Designing a minibinder against an Acidobacteriota carrier domain

A serine between an aspartate and an isoleucine is the landmark of this site, in the motif where carrier domains typically bear their phosphopantetheine arm. The target is a carrier domain-containing protein from Acidobacteriota, possibly one domain of it, and the binder is a 94-residue minibinder. All structures and binding outcomes here come from calculation, and none has been tested by experiment.

Target sequence: MNDAFILAGIRDVARKHVGWEGPIEPDMRLVEDLSLDSIKLLTLAIEVENRFQICLDPERDHELITVRDLVAAISHQISDTQKPEEENSHRDTEDTE

Starting binder: SKEEKIKKIIETIETIAELLARNKKSGLDGKWRKRRTKRIVSAAVRFVKEEFKELKADEELKALLKRKIRNIRDAFDHEDVDELVEILEEIIDQ

In silico complex, binder last:
């Protein structure tokens, strides 16, 4: 359900920070179809993290082949990062400086 | 050509400096910011090592590249960019 929202964000990041003005659709491949070299891929990843307030795992970058793969990774990290439970409960465990 | 490779290297380093400068503006907490800075610097080091190895630069080209990289440092006035430039200069000298 969030895929359309995430895809719109990816399109915005690609246009603003990577200079890609063409179409972006889920079946497109990040390297071959979007013509992203290693630095443009880094730029895309970093600016996606900024856009969605997440942290992608750089050890898993090789698993991201298509736009759909990127959407899924973002969706997963949004769920992990925004668990409110973790932010609310850690005050008691920090008793020293 | 060697001129085209130098241009590519410099344009890429400018892109990396922009990423470092924007990391400061992202609003991420300090832990995420440090992790991302390390990721960006590591990518830059890898890129420059590989491209510079292929360039097979003589001392004049090394001096030219270092001068252009220092111009980037001066343009950004950013401590992470300063550190990046120091690292890249060492790579070029070795």
């Amino acid at each position: 359900m969030n895929d359309a929202f995430i895809l719109a964000g990816i399109r915005d990041v690609a246009r603003k920070h990577v200079g890609w003005e063409g179409p972006i659709e889920p079946d497109m491949r990040l390297v071959e179809d979007l013509s992203l070299d290693s630095i443009k891929l880094l730029t895309l990843a970093i600016e996606v993290e900024n856009r969605f307030q997440i942290c992608l795992d750089p050890e898993r970058d090789h698993e991201l082949i298509t736009v759909r793969d990127l959407v899924a990774a973002i969706s997963h990290q949004i769920s992990d990062t925004q668990k409110p439970e973790e932010e609310n409960s850690h005050r008691d465990t920090e008793d020293t400086e | 050509s060697k001129e085209e490779k130098i241009k590519k290297i410099i344009e890429t380093i400018e892109t990396i400096a922009e990423l470092l400068a924007r990391n400061k503006k992202s609003g991420l907490d300090g832990k995420w910011r440090k992790r991302r800075t390390k990721r960006i610097v590591s990518a830059a080091v890898r890129f420059v090592k590989e491209e510079f190895k292929e360039l097979k630069a003589d001392e004049e080209l090394k001096a030219l590249l270092k001068r252009k990289i220092r111009n980037i440092r001066d343009a950004f006035d950013h401590e992470d960019v300063d550190e990046l430039v120091e690292i890249l200069e060492e790579i070029i000298d070795q």

In the starting model, two binder helices lie against a target helix carrying the nonpolar Ile39, Leu42 and Ile46 and the acidic Glu47 and Glu49. A target loop containing Gln53, Ile54, Cys55 and Pro58 follows. Each round makes substitutions in the binder and is compared with the parent, the best design so far.

Round 1. What does p.Ile40Tyr do in the binder's second helix? Result: Computed binding goes down sharply. Ile40 rests against target Ile46, whereas the tyrosine variant cannot be placed reliably on the target. A long ring with a polar tip probably does not fit where a compact aliphatic side chain sits. The parent stays.

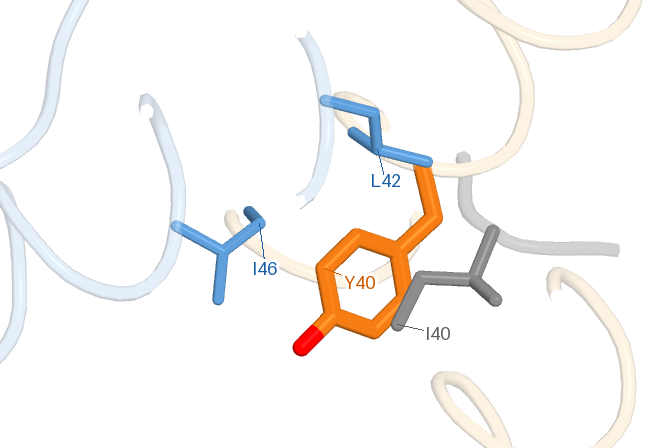
The p.Ile40Tyr site with target Leu42 and Ile46, showing the old side chain in gray, the new one in orange and target residues in blue. These views use one predicted model apiece and draw its polar contacts as dashes; some don't hold up in repeat predictions, and the text doesn't count them.

Round 2. How does p.Arg36Tyr fare, one turn earlier on that helix? Result: It is predicted to be deleterious and is dropped. Arg36 lies against target Ile46 and Glu49, forms a salt bridge with Glu49 and hydrogen-bonds to Asn50. The variant has no dependable bound model, but tyrosine lacks both the charge and the flexibility that presumably support this arrangement.

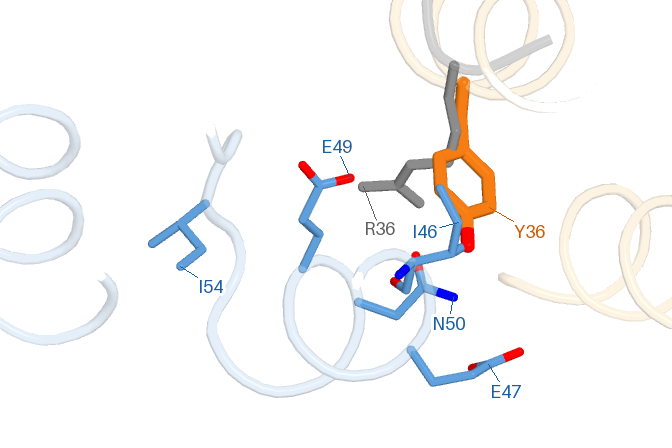
The p.Arg36Tyr variant laid onto the parent's pose, near target Ile46, Glu49 and Asn50.

Round 3. What about p.Ile16Tyr + p.Arg36His, one in each of the first two helices? Result: The pair is disfavored by the calculation and is not kept. In the parent, binder Ile16 only grazes target Ile39, and the variant's placement is uncertain. Histidine is shorter than arginine and mostly uncharged, so it may fail to engage target Glu49, though either substitution could be responsible.

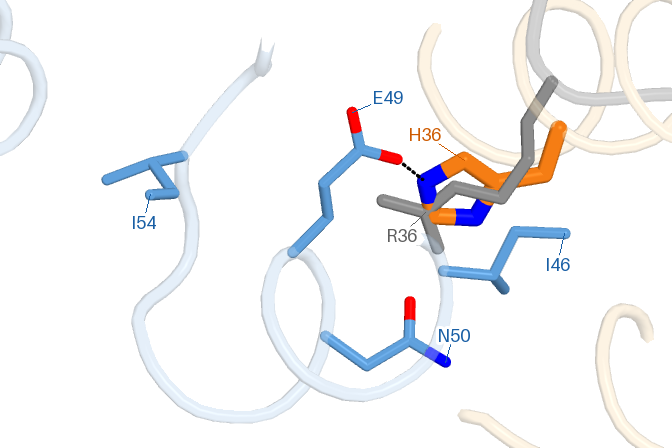
The p.Arg36His site with target Ile46, Glu49 and Asn50.

Round 4. What follows from reversing a charge with p.Arg36Glu? Result: Computed binding goes down. In place of the salt bridge, a binder carboxylate now sits close to that of target Glu49. Lost attraction and added repulsion are the likely causes, and Arg36 remains.

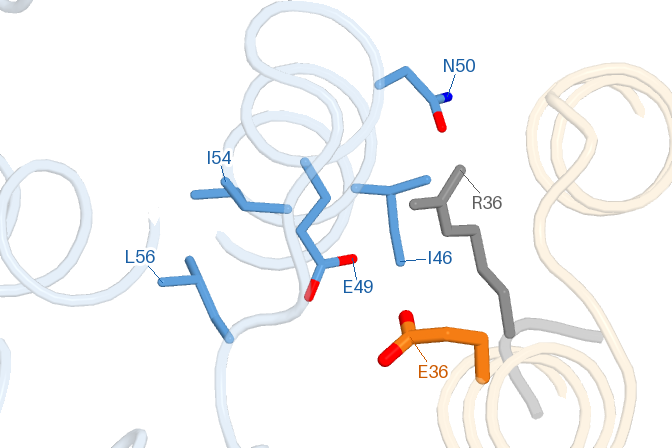
The p.Arg36Glu site with target Ile46, Glu49 and Asn50.

Round 5. How does the second helix respond to p.Arg39Val? Result: The substitution is predicted to be neutral, so the parent stays. Binder Arg39 touches target Leu42 and Pro58 and forms salt bridges with Glu49 and Asp61, while valine keeps only the Pro58 contact. The contacts do not explain why so much can go at so little cost, a reminder that a modelled salt bridge need not be essential.

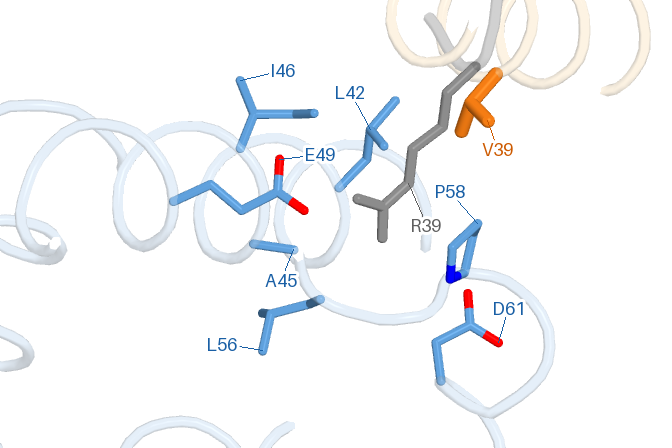
The p.Arg39Val site with target Leu42, Glu49, Pro58 and Asp61.

Round 6. What is the effect of p.Ile16Glu in the first helix? Result: It is computed to be unfavorable and is discarded. Isoleucine makes only slight contact with target Ile39, yet with glutamate no trustworthy complex emerges. A charge may be poorly tolerated beside this nonpolar surface, or Ile16 may help hold the binder's own helices together.

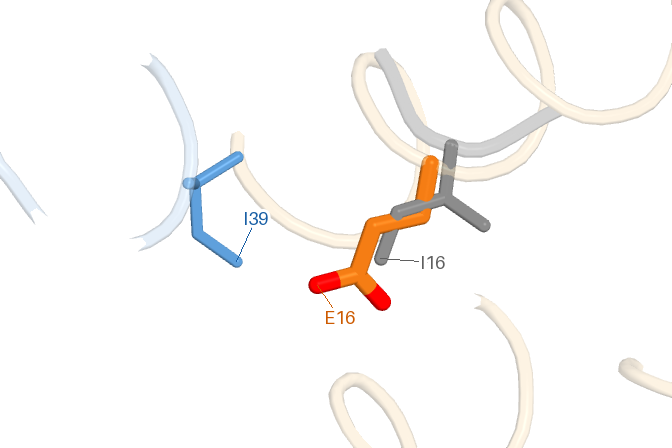
The p.Ile16Glu site with target Ile39.

Round 7. What happens with p.Ser26Phe + p.Arg36Glu, which alters the binder's loop as well as its second helix? Result: Computed binding goes down, and neither substitution is kept. Ser26 brushes target Asn50 and Gln53, and phenylalanine settles against Gln53. Glu36, however, again faces target Glu49. Since p.Arg36Glu is unfavorable alone, it could account for the loss, and the ring does not rescue it.

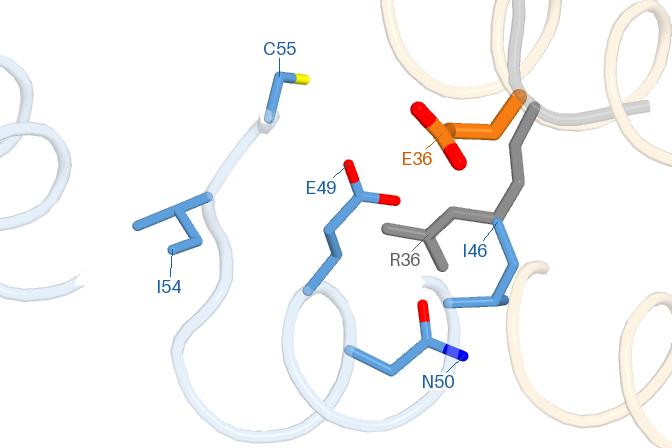
The p.Arg36Glu site with target Glu49, Asn50 and Ile54.

Round 8. What does p.Ala43Val do, farther along the second helix? Result: It is strongly favored by the calculation. Alanine scarcely reaches target Leu42, whereas valine fits against both Leu42 and Ser38, the landmark serine. The extra methyl groups probably fill a gap and bury more nonpolar surface. This design becomes the parent.

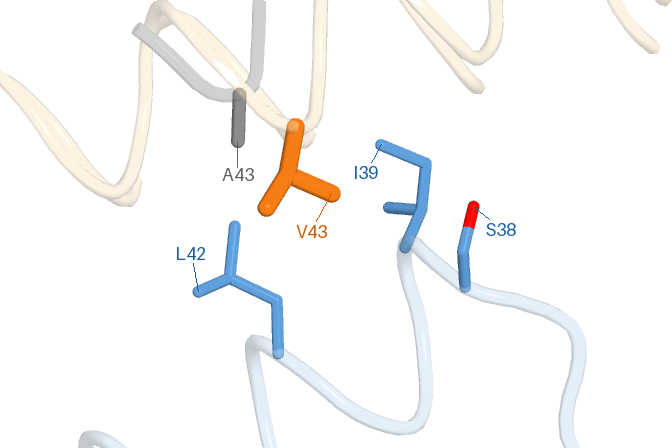
The p.Ala43Val site with target Ser38, Ile39 and Leu42.

Round 9. How does the new parent take p.Arg39Glu? Result: The substitution is predicted to be deleterious and is not kept. Glutamate still touches target Leu42, but it loses the salt bridges and lies near Asp61. The binder shifts, bringing its Leu28 onto target Ile54 and Cys55, while its Arg36 loses the hydrogen bond to Asn50 and its Phe47 leaves Asp37 and Ile39. Because valine is tolerated here in the earlier parent, repulsion seems a likelier cause than the missing positive charge.

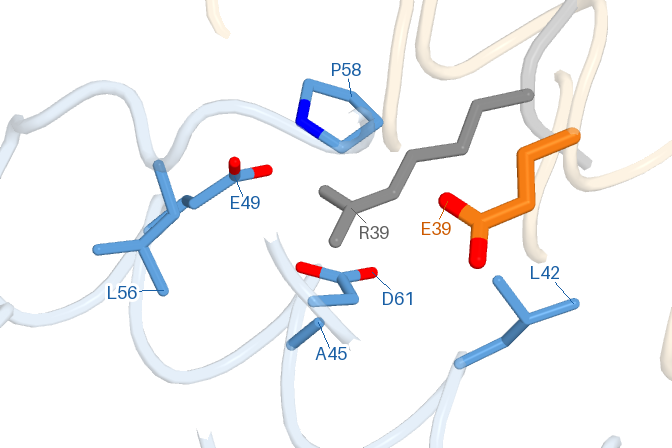
The p.Arg39Glu site with target Leu42, Glu49 and Asp61.

Round 10. What comes of neighboring rings in the second helix, p.Arg35Phe + p.Arg36Tyr? Result: Computed binding goes down steeply, and the parent stands. Position 35 trades a glancing contact with target Pro58 for packing against Cys55. Tyr36 touches target Glu49 and hydrogen-bonds to the Ile54 backbone, but the salt bridge and the bond to Asn50 disappear. As the pose moves, binder Arg39 and Ile40 lose target Leu42, and Arg39 also loses Asp61. The new contacts apparently cannot repay these losses, though the share due to Phe35 is unknown.

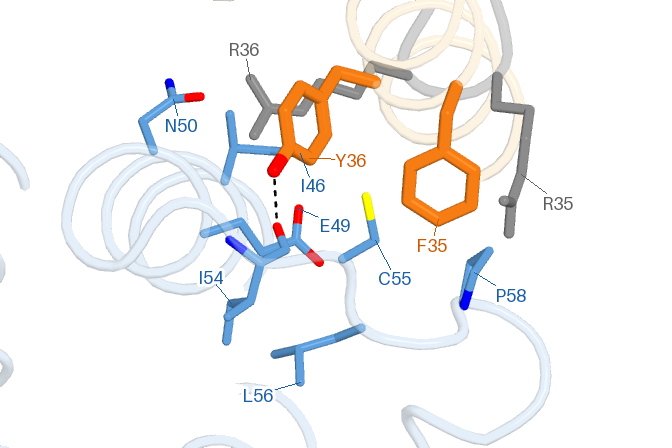
The p.Arg35Phe + p.Arg36Tyr sites with target Glu49, Ile54, Cys55 and Pro58.

Round 11. How does p.Arg22Lys + p.Leu28Phe fare, in the first helix and the loop after it? Result: The pair is computed to be favorable and is carried forward. Lys22 preserves the arginine's salt bridge to target Glu47. Leu28 has no lasting contact with the target, while Phe28 lies against Gln53, Ile54 and Cys55. A broad ring covering that loop is a plausible source of the gain, but neither substitution is tested alone.

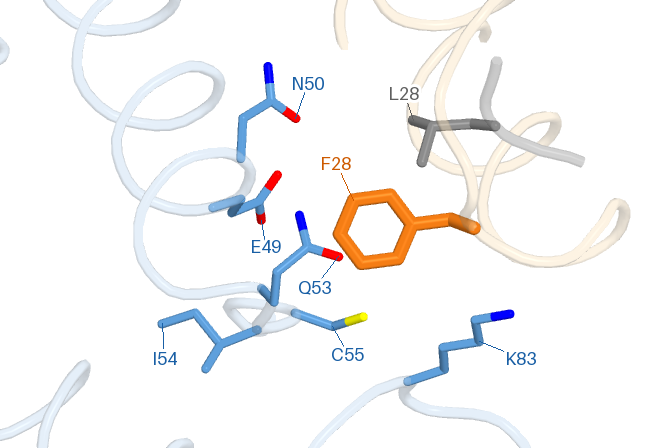
The p.Leu28Phe site with target Gln53, Ile54 and Cys55.

Round 12. What does p.Phe28Asn do in the binder's loop? Result: It is strongly disfavored by the calculation, so Phe28 stays. The small, polar asparagine gives up the ring's contacts with target Gln53, Ile54 and Cys55, and binder Arg35 loses a salt bridge to target Asp57. Binder Trp32 picks up Gln53 and Ile54, but this appears to be a poor replacement.

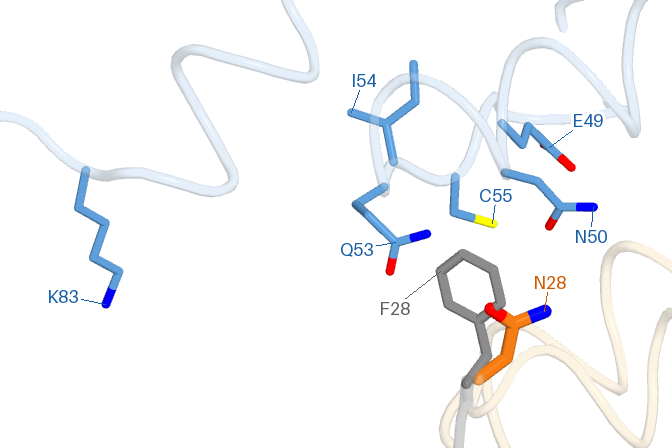
The p.Phe28Asn site with target Gln53, Ile54 and Cys55.

Round 13. And p.Phe28Pro at the same position? Result: It is predicted to be highly deleterious and is dropped. Proline also fails to hold the target loop, where binder Trp32 again moves in. The pose shifts, separating binder Arg35 from target Pro58, Val43 from Ser38 and Phe47 from Asp37. Proline may distort the backbone, but the loss shared with asparagine points to the missing ring.

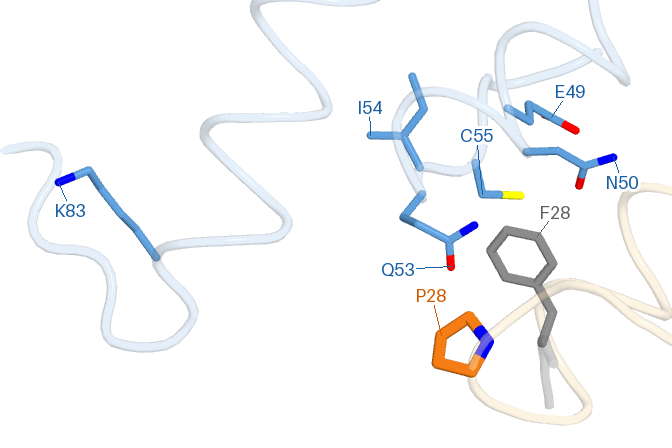
The p.Phe28Pro site with target Gln53, Ile54 and Cys55.

Round 14. What is the effect of p.Arg33Lys, early in the second helix? Result: Computed binding goes up, and this variant becomes the parent. Neither side chain makes a persistent contact with the target, and both are positively charged, so the contacts leave the gain unexplained.

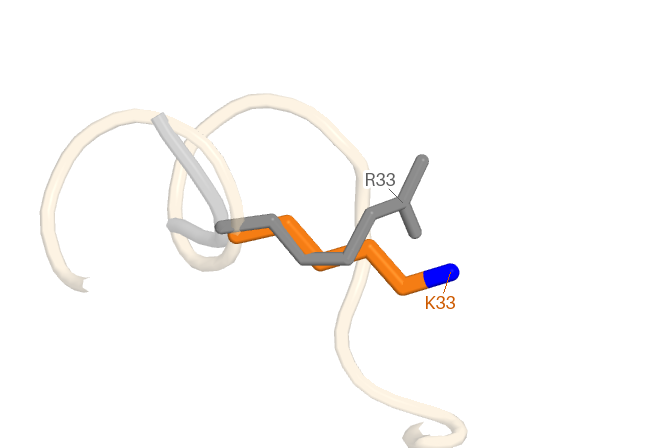
The p.Arg33Lys site, with no target residue near enough to draw.

Round 15. What about p.Ile6Ala + p.Asp29Ser, in the first helix and the loop? Result: Together they are predicted to be neutral and are not adopted. Position 6 stays clear of the target. Ser29 skims target Arg91, where aspartate has no stable contact, and binder Arg35 slips off target Pro58. These peripheral changes seem to matter little, or to cancel out.

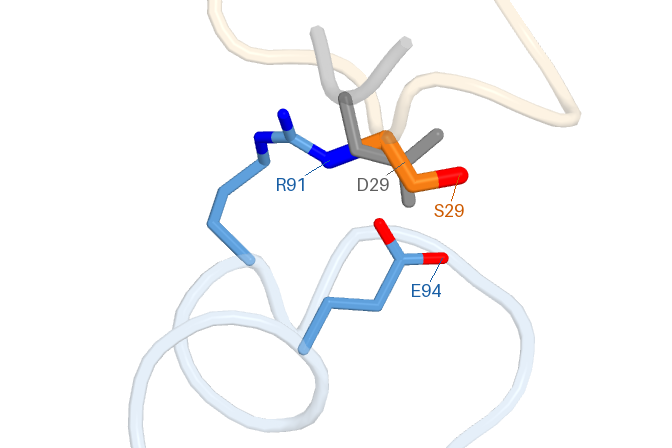
The p.Asp29Ser site with target Arg91 and Glu94.

Round 16. How does p.Lys5Val fare near the start of the first helix? Result: Computed binding is essentially unchanged, as is the parent. Neither lysine nor valine engages the target, which fits a position outside the interface.

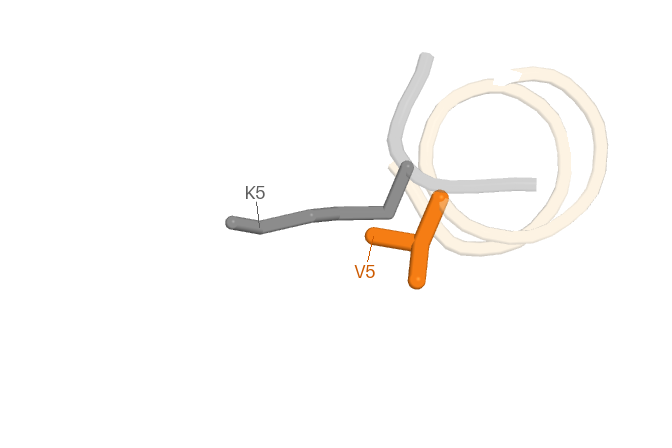
The p.Lys5Val site, with no target residue near enough to draw.

Round 17. What does p.Lys22Asp do, late in the first helix? Result: It is computed to be very unfavorable and is not kept. Lys22 hydrogen-bonds to target His17 and forms a salt bridge with Glu47. Aspartate loses both and sets its negative charge beside Glu47. Elsewhere, binder Ile16 leaves target Ile39, and binder Arg39 loses its salt bridge to Glu49. Local repulsion probably unsettles the wider interface.

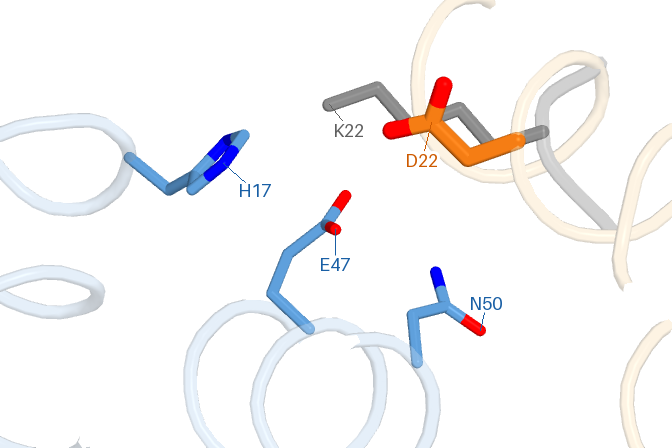
The p.Lys22Asp site with target His17, Glu47 and Asn50.

The best design overall comes from round 14 and carries p.Arg22Lys + p.Leu28Phe + p.Arg33Lys + p.Ala43Val. Its predicted binding is far better than that of the starting design, and its interface is modelled with confidence.

Final binder: SKEEKIKKIIETIETIAELLAKNKKSGFDGKWKKRRTKRIVSVAVRFVKEEFKELKADEELKALLKRKIRNIRDAFDHEDVDELVEILEEIIDQ

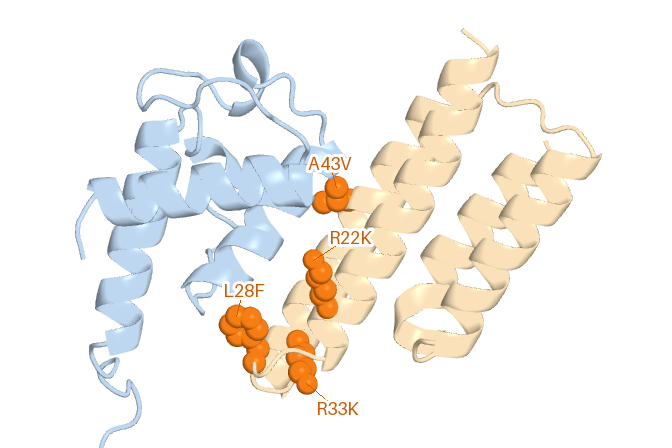
The final complex, with the target in pale blue, the binder in pale orange and the side chains that differ from the start as orange spheres.

What does this target want from a binder? The predictions favor close nonpolar packing along its helix, with valine at binder position 43 against target Ser38 and Leu42, isoleucine at 40 against Leu42 and Ile46, and isoleucine at 16 beside Ile39. Binder Thr12, Thr15, Leu19 and Phe47 complete this surface in the model, and Lys8 pairs with target Asp37, although none of these is varied. Over the target's Gln53, Ile54 and Cys55 loop, phenylalanine at binder position 28 is strongly preferred to asparagine or proline.

Along the acidic edge, the predictions favor lysine or arginine at binder position 22 for target Glu47, and arginine at 36 for Glu49 and Asn50. Position 39 accepts arginine or valine, and lysine at 33 is preferred without an evident contact. They disfavor acidic side chains at binder positions 16, 22, 36 and 39, and tyrosine at 36 or 40.